# Editing a helical minibinder against a Tamlana TonB-dependent receptor

The target is a TonB-dependent receptor from Tamlana, possibly just one domain of it. Every structure and outcome here comes from computational prediction rather than measurement.

Target sequence: MKHFLIALSFVFTGTLFAQNSNTISGELFDAELENTPLAFAEVLIKETGEKTLTNAEGSFKLNATQNTDYTLVFSFAGYDNKEVSIKTASKGNKTLKVMLHAKTISFEDLAMALAKAENKTTTPNN

Starting design: SEKEEELMKRVNKLKREVREEFQEKVQEKVEGVEDEEEKIEIVHKVFNEGFMEEVMEKIKELLKNL

The predicted pose of the binder on its target:
Amino acid sequence: MKHFLIALSFVFTGTLFAQNSNTISGELFDAELENTPLAFAEVLIKETGEKTLTNAEGSFKLNATQNTDYTLVFSFAGYDNKEVSIKTASKGNKTLKVMLHAKTISFEDLAMALAKAENKTTTPNN
Amino acid sequence: SEKEEELMKRVNKLKREVREEFQEKVQEKVEGVEDEEEKIEIVHKVFNEGFMEEVMEKIKELLKNL
């Protein structure tokens, strides 16, 4: 029956959801360099697709719903991705501290990468 | 070995320094940008435009001075 396509003129008062809203917040650091924030890293809520960037202090905030399970994916160029599972509380902000590890480069990988760079130029002149 | 560990520490230091340089580039390019998704695209573009190349160039310089 397609005769009654009634527009959802639902209660569009944001006040109902404002009472249930929550903020996921935290700070992102380099695991190898004590107290070094990672600026402009991407934080993604896997379940909603919402994304944000860490700021110059490594801080981020994401909109969320209280009492809900979320999976955060932290990404940064040259670092291993990290997933963190959280449950939002009924009130208050949770402040996460998350650390990312830089990708490890073996000597063999390094030597191969340098060989490719030199072949591209054909004459190393440094 | 100890020599390999020292080299990898210096390589990691170079990666960090280049990362900081590229973060400064991003800071300049996102100045005045209001849309969060546009900022994210800027970050991806800046890092894809030469981050690993510069890391490798600095590593090459490091190895020449061994």

The 66-residue binder lays two helices against the target. On helix 1, R19 forms a salt bridge with target D30, hydrogen-bonds to target Y79 and rests against target L38 and F76. Binder Q23, V26, Q27 and V30 gather around target F40, while binder K15 hydrogen-bonds to the backbone of target K103.

Helix 2 begins beside target strand residues K51 to L53, passes target F76 and A77, and ends against the target helix bearing L110 and L114. This design is the first baseline. Residues belong to the binder unless marked as the target's.

## Trial 1: E4Y and L7F

The E4Y/L7F variant's predicted engagement with the target likely remains steady. Both original helix 1 residues lie against target F107. Y4 finds no lasting partner, and F7 meets target L110 instead, so the larger rings appear to move contact without improving it. Neither edit is kept.

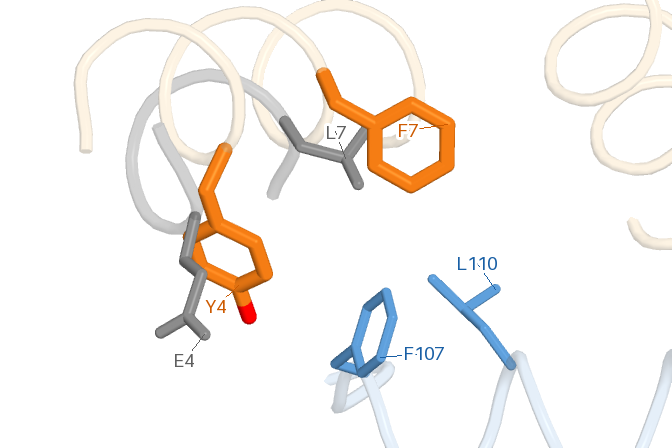
E4Y and L7F near target F107 and L110, with old side chains gray, new ones orange and target residues blue. The close-ups each come from a single predicted structure, whose polar contacts are dashed; the text follows the consensus of the predictions, so the two can differ.

## Trial 2: I40F and F47L

Once I40F and F47L are introduced, the modelled interaction strengthens. On helix 2, I40 touches target K51 and L53, and phenylalanine extends that reach to target E42 and T52. L47 only grazes target F76 and A77, where F47 sat snugly, and E36 and H44 each lose a hydrogen bond. A broad ring across the strands may outweigh these losses, though the edits are not tested separately. Both enter the baseline.

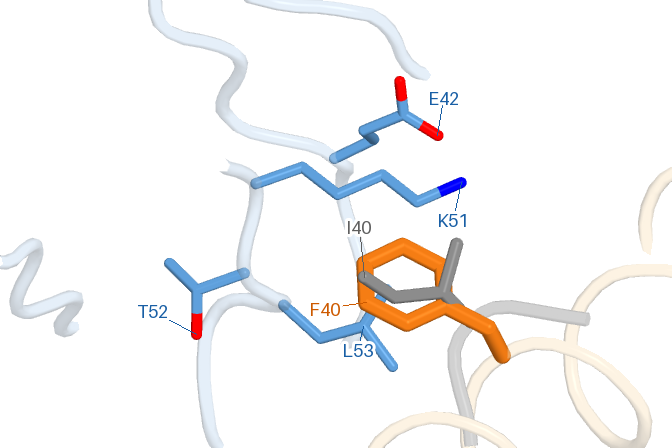
I40F beside target E42, K51, T52 and L53.

## Trial 3: K39M and I59M

K39M and I59M yield a binder predicted to grip the target less firmly than the baseline. Position 39 skims target L53 with either side chain. Farther along helix 2, position 59 trades a light touch on target L110 for contact with target I105. Flexible methionine may fit less well than branched isoleucine, but with packing gained elsewhere, the contacts leave the decline unexplained. The baseline stands.

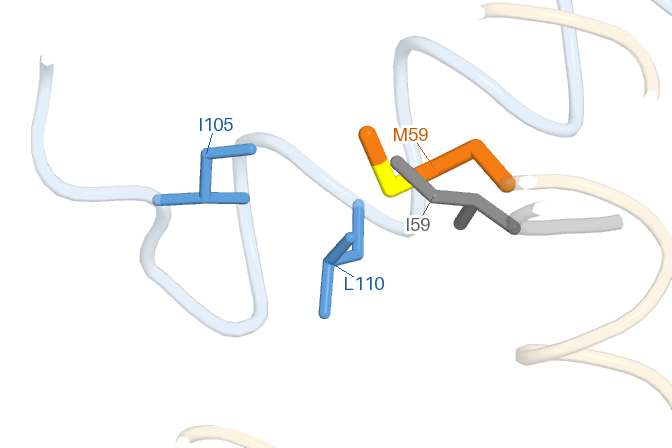
I59M with target I105 and L110.

## Trial 4: K15W and F40E

Should the binder carry K15W and F40E, its affinity is expected to fall sharply. No reliable pose emerges, so any reason is inferred. Glutamate replaces the ring with a negative charge near target E42, while tryptophan removes the amine available to bond with the backbone of target K103. Either could be costly, and both are dropped.

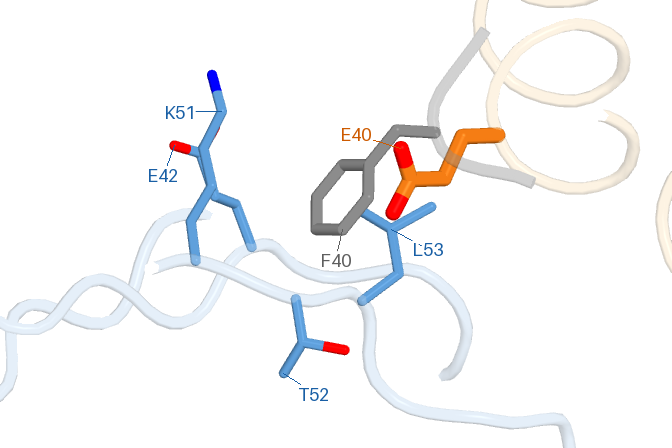
F40E and target residues E42, K51, T52 and L53.

## Trial 5: Q27Y and F40V

After Q27Y and F40V, the modelled interface is plausibly less stable. The binder cannot be placed with confidence. Valine is probably too short to span target E42 and K51 to L53, and tyrosine may crowd the spot where Q27 meets target F40. Neither carries forward.

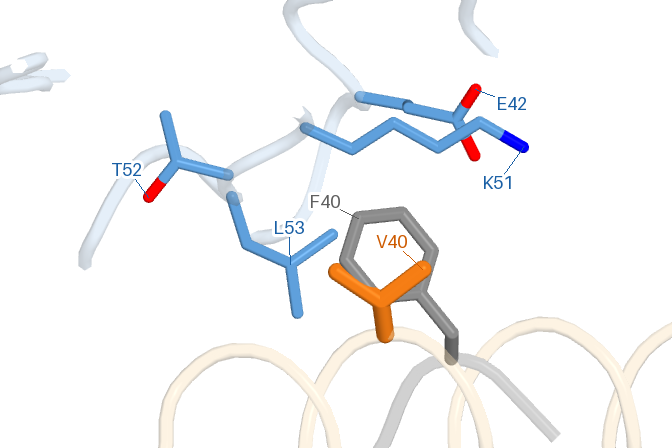
F40V shown with target E42, K51, T52 and L53.

## Trial 6: E36D and F51V

E36D and F51V render the binder less potent in predicted binding. Both shrink helix 2 side chains: E36 just brushes target T52, and F51 covers target A77. Losing that hydrophobic cover is a possible cause, but the new pose is too uncertain to tell. The baseline is unchanged.

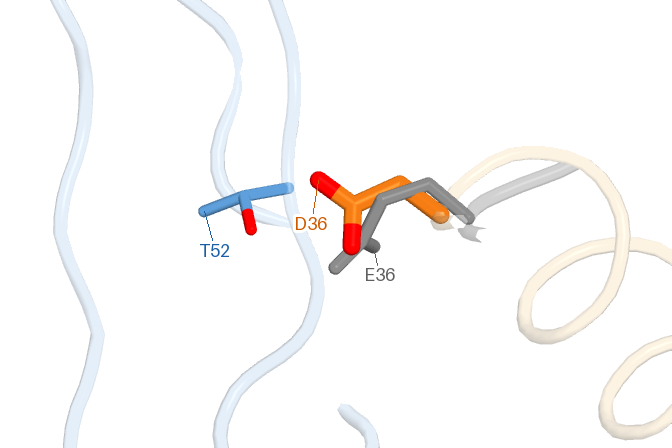
E36D near target T52.

## Trial 7: V11W and F40Y

The V11W/F40Y variant's computed engagement likely fades, and by a large margin. Again there is no dependable pose. Tryptophan may overfill the space where V11, on helix 1, meets target I105. Tyrosine adds a hydroxyl that could be hard to bury against the target strands. The two effects cannot be separated, and both edits are discarded.

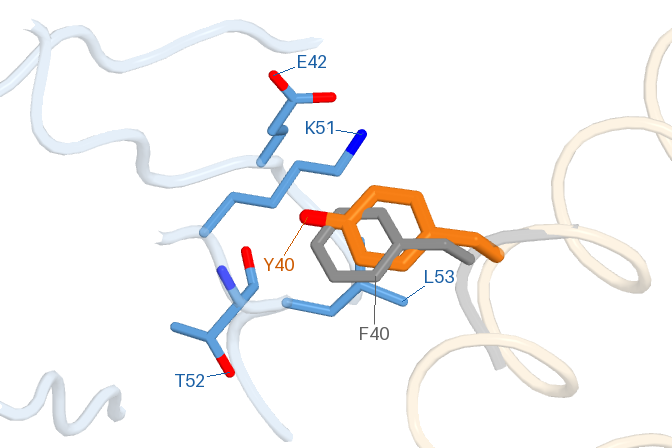
F40Y alongside target E42, K51, T52 and L53.

## Trial 8: K15M and Q27L

Once K15M and Q27L are introduced, the predicted interaction weakens. M15 still touches target I105, but its side chain cannot donate a hydrogen bond to the backbone of target K103. L27 stays against target F40, and R19 loses its hydrogen bond to target Y79. New hydrophobic contacts from M8, V11 and M56 apparently fail to repay the polar losses. Neither edit is kept.

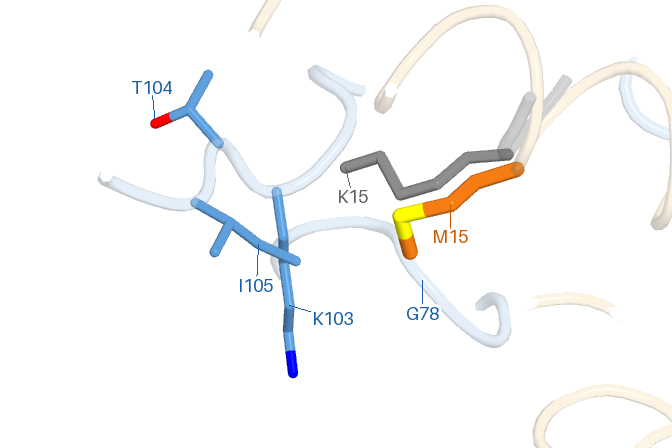
K15M among target G78, K103, T104 and I105.

## Trial 9: R16Y and K64R

R16Y and K64R yield a binder expected to grip more firmly than the baseline. On helix 1, Y16 swaps a salt bridge with target E32 for a hydrogen bond, keeps contact with target L33 and adds target D30. Position 64 has no stable partner either way. M8, I59 and K60 also gain contacts along the target helix, so the benefit may be spread out. Both edits join the baseline.

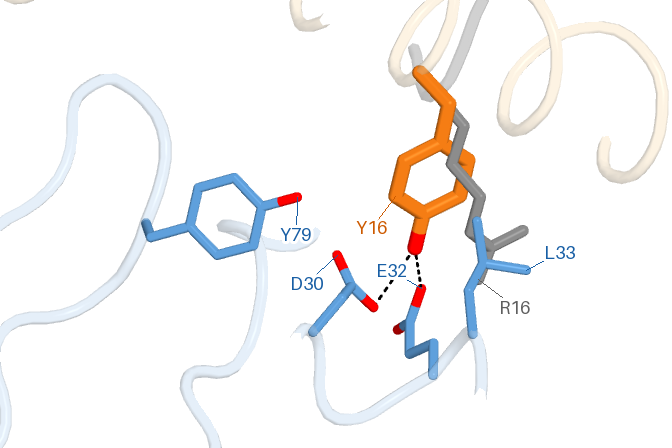
R16Y with target D30, E32, L33 and Y79.

## Trial 10: L47N and K60H

With L47N and K60H, predicted affinity holds about steady. Position 47 shifts from target F76 to target A77, while H60 gives up target L114 and only skims target A113 and A117. Gains elsewhere on helix 2, including a salt bridge from E41 to target K51, may compensate. The baseline stays as it is.

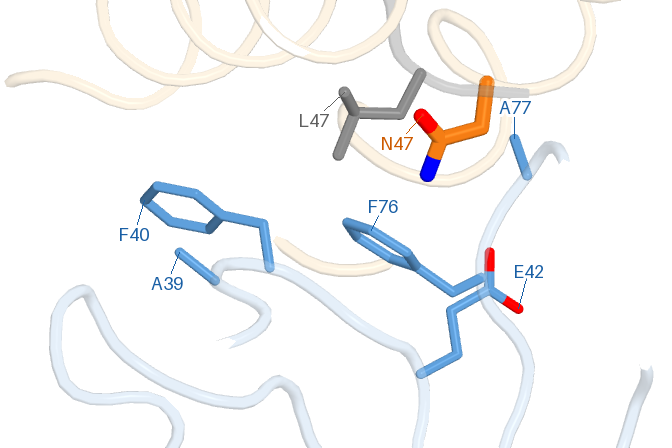
L47N near target A39, F40, E42, F76 and A77.

## Trial 11: K15R and E17S

The computed interface after K15R and E17S is plausibly more stable. In the current baseline, K15 touches only target A102. Arginine keeps that contact and recovers both target I105 and the hydrogen bond to the backbone of target K103. Its long reach and multiple donors seem to suit this loop, consistent with the poorer methionine and tryptophan variants. Position 17 makes no lasting contact, though an indirect contribution is possible. Both edits carry forward.

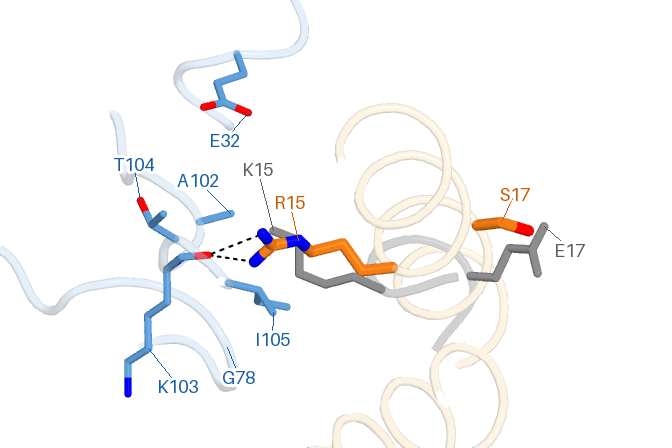
K15R and E17S with target E32, G78 and A102 to I105.

## Trial 12: Y16L and I59W

Y16L and I59W render the binder less potent in modelled binding. L16 retains target L33 but loses the hydrogen bond to target E32, and bulky W59 leaves target L110 for target I105. The binder shifts, separating L7 from target F107 and breaking the bond from Q23 to the backbone of target A39. Either edit could drive this rearrangement, and both are dropped.

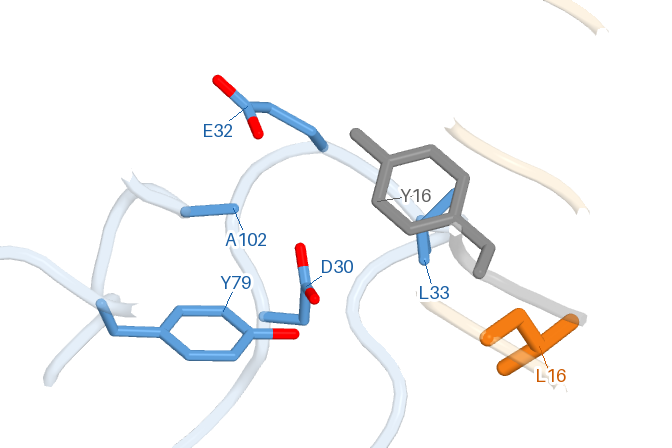
Y16L among target D30, E32, L33, Y79 and A102.

## Trial 13: Y16L and E53R

The Y16L/E53R variant's predicted engagement likely stays level. L16 again keeps target L33 without bonding to target E32, and position 53 has no steady contact. R15 turns from target K103 and I105 to bond with target D30 and Y79, perhaps offsetting the loss. Leucine's tolerance here points toward I59W as the liability in trial 12, without proving it. The baseline is retained.

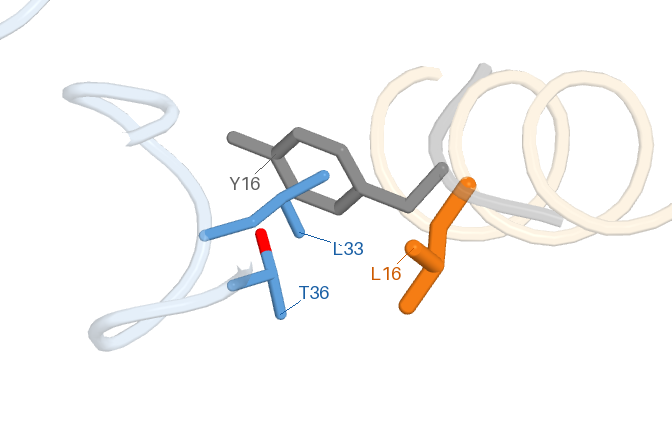
Y16L near target L33 and T36, with the old binder laid onto the new pose.

## Trial 14: D35S and K45E

Once D35S and K45E are introduced, the computed interaction strengthens. Neither position 35, in the connecting loop, nor position 45, on helix 2, holds a target contact before or after. L63 gains contact with target L114, but that hardly explains the result. An effect on loop shape or charge distribution is conceivable. Both edits enter the baseline.

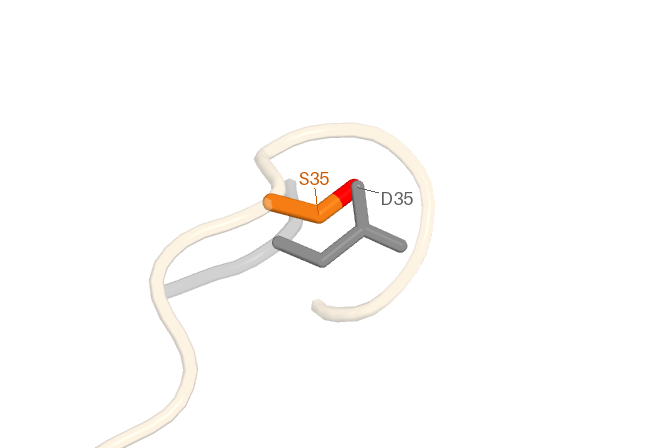
D35S, with no target residue close enough to be drawn.

## Trial 15: V26I and R64K

V26I and R64K yield a binder predicted to grip far less firmly. I26 still meets target F40, and K64 loses arginine's faint touch on target E118. Although helix 1 gains some packing, R15 and Y16 lose their hydrogen bonds to target K103 and E32, and Q23 leaves target F76. Isoleucine's extra carbon might displace that helix, but the cause is not isolated. Neither edit is kept.

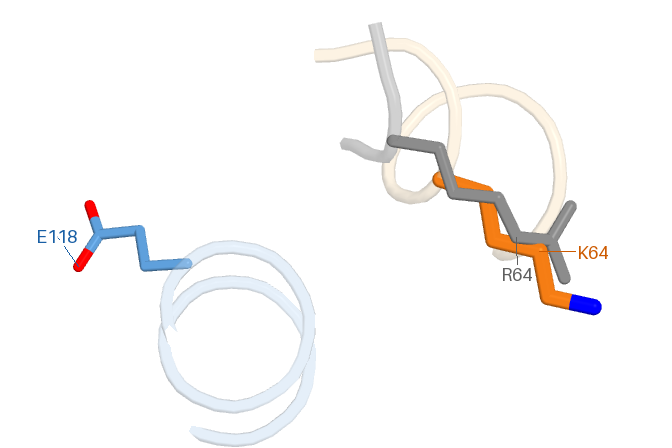
R64K near target E118.

## Trial 16: Q27E and K39I

Should the binder carry Q27E and K39I, its affinity is expected to drop steeply. E27 remains against target F40, I39 settles more fully onto target L53, and R15 loses target I105. These modest changes do not account for so large a decline. Partly burying a carboxylate beside an aromatic ring is one possible cost. The baseline stands.

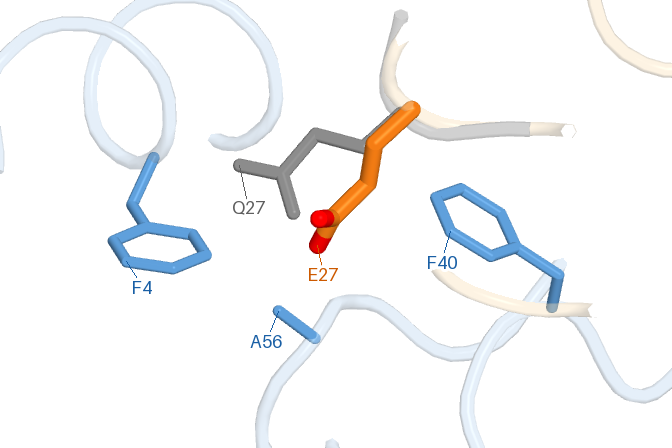
Q27E with target F4, F40 and A56, the old binder laid onto the new pose.

## The final design

The best design comes from trial 14 and carries K15R, Y16 from R16Y, E17S, D35S, I40F, K45E, F47L and K64R. Its predicted binding is far better than the starting design's, and its interface is modelled with confidence.

Final sequence: SEKEEELMKRVNKLRYSVREEFQEKVQEKVEGVESEEEKFEIVHEVLNEGFMEEVMEKIKELLRNL

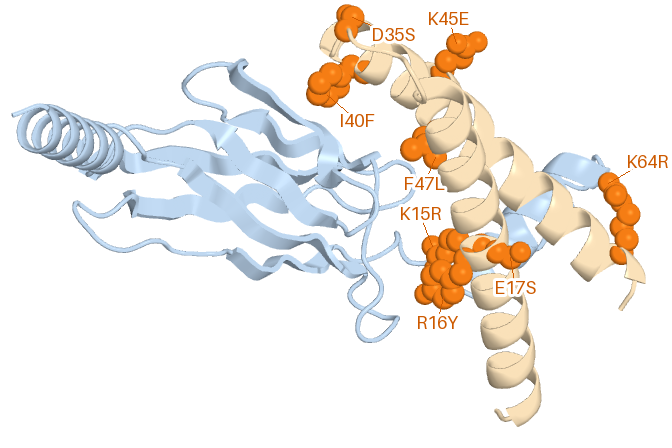
The final complex, with the target pale blue, the binder pale orange and side chains that differ from the start as orange spheres.

## What this target wants

On helix 1, the predictions favor side chains that both pack and hydrogen-bond: arginine at 15 for target K103 and I105, and tyrosine at 16 for target E32 and L33, though leucine can be tolerated there. R19 and Q23 appear to anchor the centre at target D30, Y79 and A39, but neither is varied. Around target F40, the favored set remains V26, Q27 and V30.

On helix 2, the predictions favor phenylalanine at 40 across the target strands, and hydrophobic residues at 43, 51, 59 and 63 against target L53, A77, L110 and L114, respectively. Position 47 appears more forgiving.

They disfavor variants with glutamate, valine or tyrosine at 40, methionine or tryptophan at 15 or 59, or tyrosine, leucine or glutamate at 27. Extra bulk at 11 or 26 and a smaller residue at 51 also warrant caution. Because every trial pairs two edits, each of these preferences remains an inference.